# Designing a minibinder against receptor-type tyrosine-protein phosphatase eta

The target was receptor-type tyrosine-protein phosphatase eta from Batoidea, possibly a single domain of it.

Target sequence: MITGNEFVTVAQLNPGTVYTFSVFTLAADNTSADPVYVSSTTVPSKPGAITVMALSNVSISLSLGRPVDMGVTQYNFSIIYGSASSSDVSFNEITNSTKIQDLQSGTNYTISVTTVVQDGVKSEAVVLNQFTSKCEAFSRVCNGADHRPEARKKESRSSFRSLDLGDRVCFDCDLQKD

Starting binder sequence: DEEVVIPFPLLDEERRKKIASLQIEIREPGDGKILNEVALSFPDDAKPLIRLTIEKDENGKITIRAEFISD

Predicted complex (target, then binder):
Amino acid sequence: MITGNEFVTVAQLNPGTVYTFSVFTLAADNTSADPVYVSSTTVPSKPGAITVMALSNVSISLSLGRPVDMGVTQYNFSIIYGSASSSDVSFNEITNSTKIQDLQSGTNYTISVTTVVQDGVKSEAVVLNQFTSKCEAFSRVCNGADHRPEARKKESRSSFRSLDLGDRVCFDCDLQKD
Amino acid sequence: DEEVVIPFPLLDEERRKKIASLQIEIREPGDGKILNEVALSFPDDAKPLIRLTIEKDENGKITIRAEFISD
Repeated sequence: MITGNEFVTVAQLNPGTVYTFSVFTLAADNTSADPVYVSSTTVPSKPGAITVMALSNVSISLSLGRPVDMGVTQYNFSIIYGSASSSDVSFNEITNSTKIQDLQSGTNYTISVTTVVQDGVKSEAVVLNQFTSKCEAFSRVCNGADHRPEARKKESRSSFRSLDLGDRVCFDCDLQKD
Repeated sequence: DEEVVIPFPLLDEERRKKIASLQIEIREPGDGKILNEVALSFPDDAKPLIRLTIEKDENGKITIRAEFISD
């Protein structure tokens, strides 16, 4: 097929796949020069759904959805996370799940996940924002002393912190025991 | 975008003047069957180098632009 355009678009290629281009000139009598070869890798599919599977005040566990139409192409995920008050951290994940640890409590993290194929070509990112839970046990008063809930997000706010009497250890929140 | 500058085969000047088109074949991985074959117009004063610009998107599309340039 001959076009008058200075460019060509080819669609319906497999994602994350290496294709080879043969480029050569053709004379009006259909004789051709020797080809020059160029290879290029298509963009891999972006990750599937990224789901929060578990959450604590210091961690976020994610399920990483499989990118569509990758067939047998090998890939991993590149994950970047950070908050307004911290530098971004980057790592790769080869499985379909991951746990981000050592986070600040009550903090909004932006998490960006891309699919990466072996020659380093990356997909478009899937981005989510996720708060870690707050420890509500600051100053809370825990009547019935022996019921010490996990230090997890508990909205009912935050510890009757103030009306506290006596220290109460709540998990790994700022609660102290003297 | 990727850019690749391809020196064309060292053709003598008489052959360059007879060129009618630039052919691009795109081949599958593995057995090399041609997926697509495209001819681009060749200007009367074509030059010996070709700059290919390769744009790729997440939908399995590749756009190739060819620009003829001097040494």

Every structure and every effect on binding described here was a computational prediction, not a measurement.

1. For F8W, predicted binding to the target was steady. The binder's loop residue F8 rested against target T25, and tryptophan did the same. The larger ring found no additional partner, which may explain why it added nothing. The starting design remained the parent sequence, on which the next candidate was built.

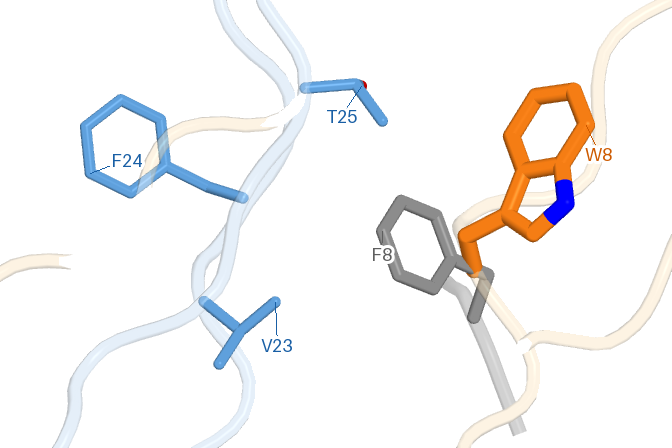
F8W near target V23, F24 and T25, with the old side chain in gray, the new one in orange and target residues in blue. Throughout, dashed lines are the polar contacts of just the one model drawn; the text counts only contacts that most of the models share.

2. P29S yielded a binder predicted to grip the target about as firmly as the parent sequence. The loop proline had leaned on target T17 and Y19. Serine, which has the backbone NH that proline lacks, instead touched target V18 and formed a main-chain hydrogen bond with it. Binder E28 took over the proline's partners, and binder R27 hydrogen-bonded to target S22. The exchange appeared even and was not kept.

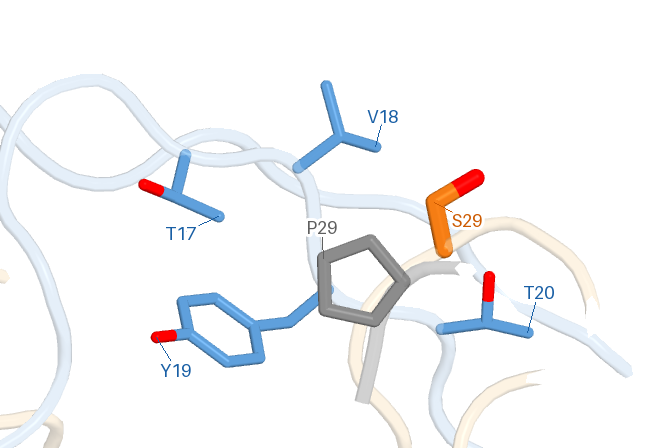
P29S beside target T17, V18, Y19 and T20.

3. Basically, A20M pushed predicted binding neither up nor down. In the binder's second strand, alanine and methionine both paired with the backbone of target L26 and touched target A28. The longer side chain reached nothing new, and the parent sequence stood.

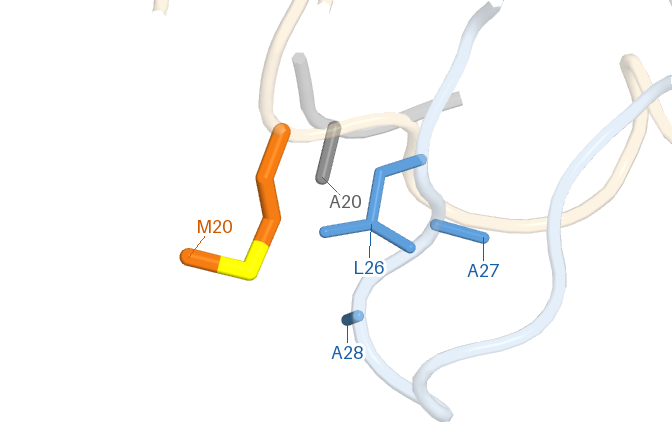
A20M with target L26, A27 and A28.

4. When the binder took on V4I, E28F and L52A, its engagement with the target was predicted to be impaired. Position 4, in the first strand, still met target V38, and the new loop phenylalanine lay against target L13 and Y19. However, binder L35 lost target Y19, and position 52, in the fourth strand, lost its faint touch on target V23. The ring may have displaced L35, but no single change could be blamed. All were dropped.

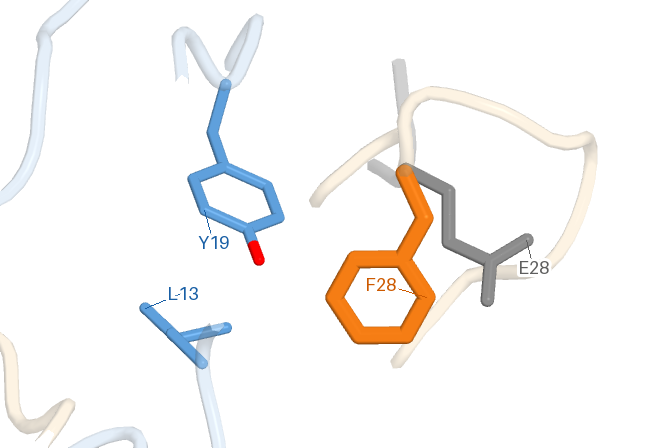
E28F next to target L13 and Y19.

5. The I24E candidate was built from the parent sequence and was predicted to be by far the weaker binder. I24, in the binder's second strand, had sat against target V23. With glutamate there, the complex could not be modelled reliably. A likely reason was the cost of stripping water from a charged group to bury it on a nonpolar surface. Isoleucine stayed.

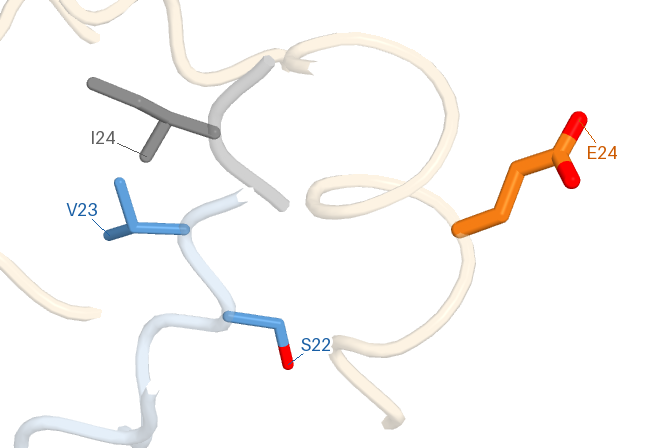
I24E laid onto the parent sequence's pose, beside target S22 and V23.

6. For I6A, Q23N and E58K together, computed binding was steady. Alanine in the first strand kept target V36 but gave up V23 and V38. Asparagine in the second strand retained the backbone pairing with target F24 and the contacts with F24 and L26. Lysine in the fourth strand removed a negative charge near target E124 but found no stable partner. Losses and gains may have cancelled, and none of the changes was retained.

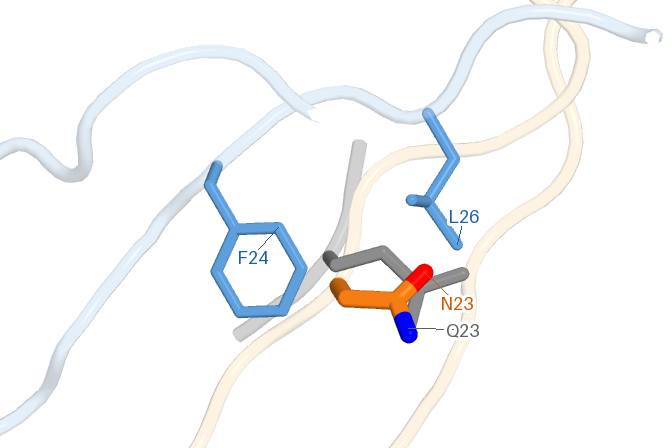
Q23N alongside target F24 and L26.

7. I24L, L52F and E58V yielded a binder expected to grip the target less firmly than the parent sequence. Position 24 shifted from target V23 to F21, the new phenylalanine settled against V23, and valine only grazed target V43. Binder L40 lost target F7, and binder G60 lost its backbone bond to target Q12. Extra bulk near V23 may have disturbed the wider fit. The parent sequence was unchanged.

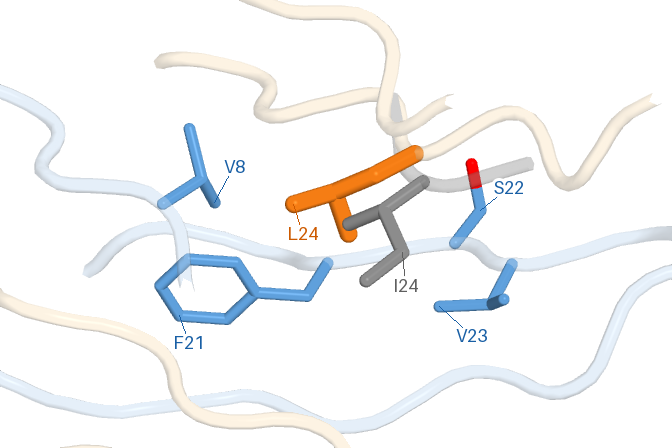
I24L among target V8, F21, S22 and V23.

8. Basically, K18Y left predicted binding where it was. This residue of the binder's helix met target A28 through a backbone hydrogen bond, which tyrosine made just as lysine had. The side chain seemed to matter little, and lysine stayed.

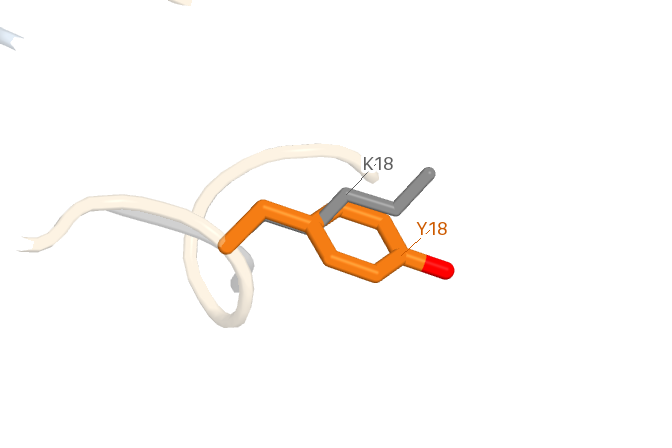
K18Y, with no target residue near enough to be drawn.

9. When the binder took on R65K, its modelled engagement was preserved. Arginine in the fifth strand had lain against target F7. Lysine, also long and positively charged, kept that contact and added target N5 without evident benefit. It was not carried forward.

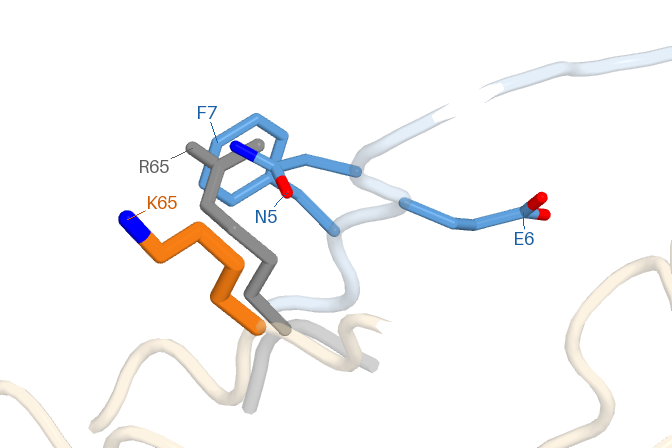
R65K near target N5, E6 and F7.

10. The candidate with R27A, F42Y and I54V was predicted to be a weaker binder than the parent sequence. Alanine kept the second strand's backbone bond to target T20, but the loop tyrosine lost a marginal contact with target T25. Valine in the fourth strand scarcely reached target S40, where isoleucine had fitted closely. Binder E2, L35 and L40 also lost interactions with target S40, Y19 and F7, respectively. Small losses may have added up, and the set was discarded.

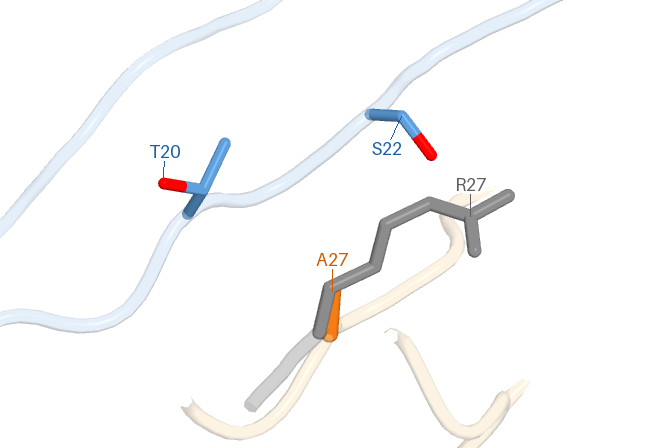
R27A with target T20 and S22.

11. For A66R, predicted binding to the target was far higher. Alanine in the fifth strand had offered only a backbone hydrogen bond to target E6. Arginine kept it and also lay against that glutamate. A positive side chain plausibly suited this acidic spot, although no salt bridge was identified. Elsewhere, binder R27 gained contact with target T20 and a hydrogen bond to target S22, while binder L40 lost target E6 and binder I62 lost target T42. As the only change, A66R earned the credit, and it entered the parent sequence.

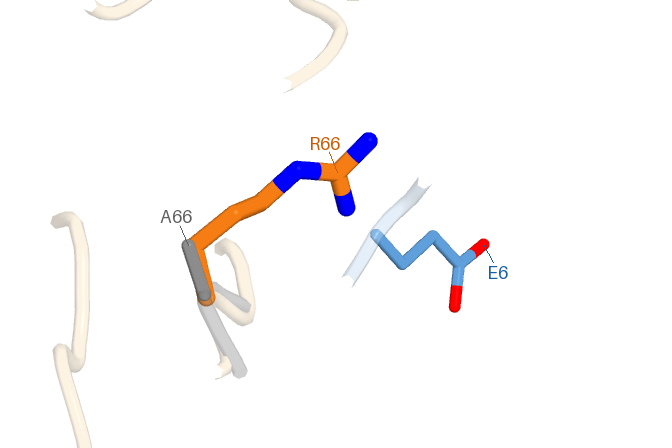
A66R beside target E6.

12. A20K, S21D and I62V yielded a binder predicted to grip the target more firmly than the parent sequence. In the second strand, positions 20 and 21 kept their backbone bonds to target L26, and lysine touched target A27 as well as A28. In the fifth strand, the smaller valine preserved the pairing with target V10 and the contacts with target L13 and F21. Farther away, binder E37 and A39 gained backbone bonds to target I2, suggesting a better-seated third strand. The credit could not be divided, and all three changes joined A66R in the parent sequence.

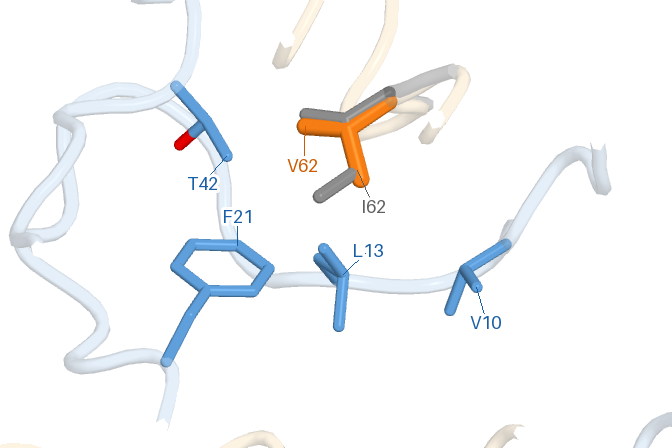
I62V among target V10, L13, F21 and T42.

13. Basically, I6M, I24L and E28R pushed computed binding downward. Methionine kept target V23 and V36, but leucine touched only V23 where isoleucine had spanned target F21 and V23. The loop arginine made no lasting contact, and binder E37 lost its hold on target M1 and I2. As in candidate 7, leucine may have had a less suitable shape, though it was never tested alone. None of these changes was kept.

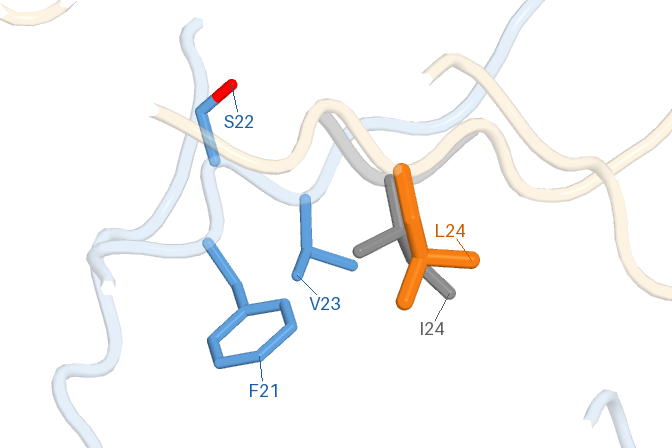
I24L near target F21, S22 and V23.

14. When the binder took on L22F, its predicted engagement was severely impaired. Both side chains met target V23 from the second strand, so the local contact did not explain the drop. In the third strand, however, binder E37 and A39 lost their backbone bonds to target I2, and E37 left target M1. The rigid ring may have crowded its neighbours and shifted that strand. Leucine was retained.

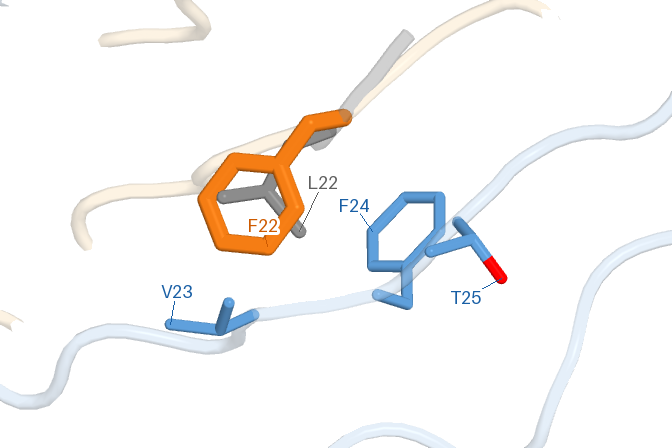
L22F with target V23, F24 and T25.

15. The candidate with Q23R, E25L and E28D was predicted to be neither stronger nor weaker than the parent sequence. Positions 23 and 25 kept their backbone bonds to target F24 and S22, respectively, and both still touched F24. Arginine also reached target M1, while the loop aspartate had no regular partner. Strand side chains alternate in direction, and this face seemed more permissive than the one bearing binder L22 and I24. The parent sequence stood.

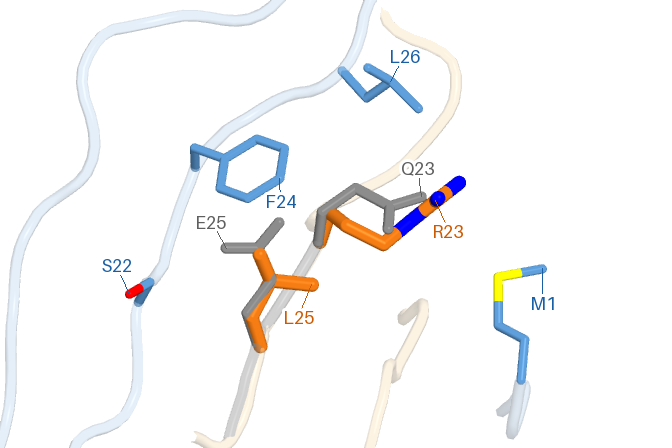
Q23R and E25L beside target M1, S22, F24 and L26.

16. For I26L, E37R and L40M, modelled binding was lower. Leucine in the second strand kept target V10, Y19 and F21 and added L13. In the third strand, arginine lost the glutamate's contact with target M1 and backbone bond to I2, while methionine held target E6, F7 and V8 but not G4. Binder A39 also lost its pairing with target I2 and G4. Loosening of this strand was a plausible cause, and the changes were dropped.

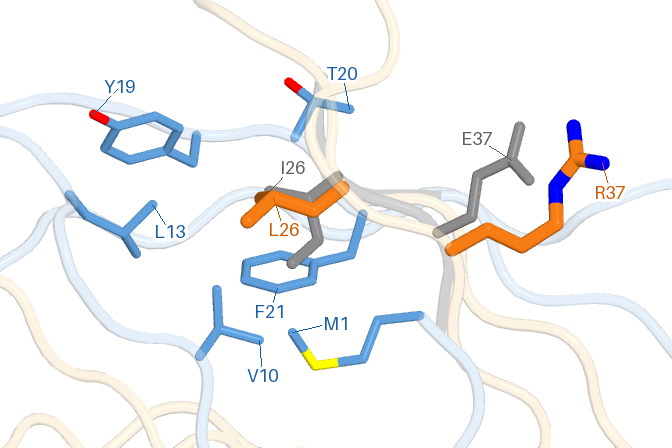
I26L and E37R with target M1, V10, L13, Y19, T20 and F21.

17. Basically, L40M, L52N and G60A pushed predicted binding sharply downward. No dependable structure of the complex emerged, leaving only the old contacts as clues. Binder L40 had covered target G4, E6, F7 and V8, binder L52 had met target V23, and the loop residue G60 had bonded to the backbone of target Q12 and L13. Asparagine may have been too polar beside V23, or the loop may have needed backbone angles that favor glycine. The parent sequence was kept.

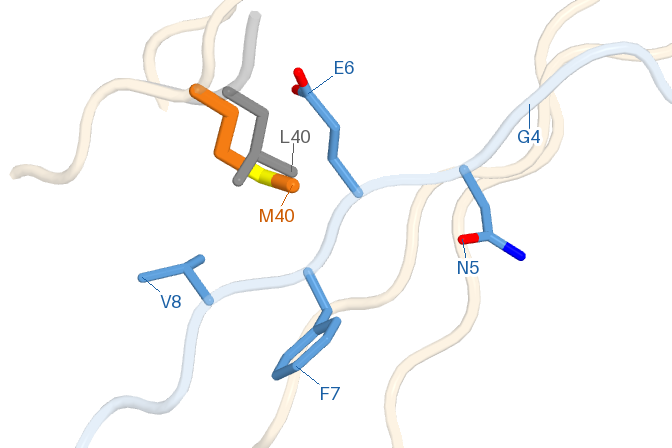
L40M near target G4, N5, E6, F7 and V8.

The best design was candidate 12, carrying A20K, S21D, I62V and A66R. It was predicted to bind far better than the starting design.

Final binder sequence: DEEVVIPFPLLDEERRKKIKDLQIEIREPGDGKILNEVALSFPDDAKPLIRLTIEKDENGKVTIRREFISD

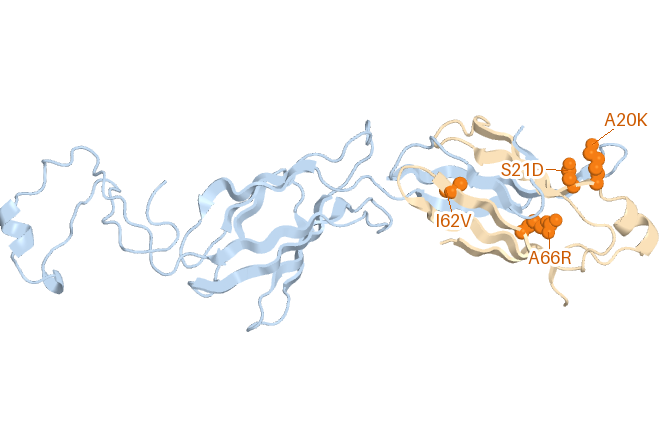
The whole final complex, with the target in pale blue, the binder in pale orange and side chains that differ from the start as orange spheres.

Overall, the predictions favored a binder that paired its backbone with the target's strands. Binder positions 20 to 27 ran along target L26 to T20, positions 62 to 66 along target V10 to E6, and positions 37 to 41 along target I2 to N5. Nonpolar side chains completed the interface, with binder L22, I24, I26, L52, V62 and I64 covering the surface around target V10, F21 and V23.

The clearest predicted preferences were arginine at binder position 66, beside target E6, and aliphatic residues facing target V23, with leucine at 22 and isoleucine at 24 the best of those tried. Binder K20, D21 and V62 were favored as a set. Binder positions 8, 18, 29 and 65 accepted single changes without gain, and 23 and 25 accepted changes in combination.

The predictions argued most directly against a negative charge at binder position 24 and a bulky ring at 22. Less certainly, because the changes came in groups, they argued against replacing binder E37, L40, L52, I54 or G60. Added contacts alone did not ensure better predicted binding, and several weaker candidates had lost backbone pairing away from the changed residues.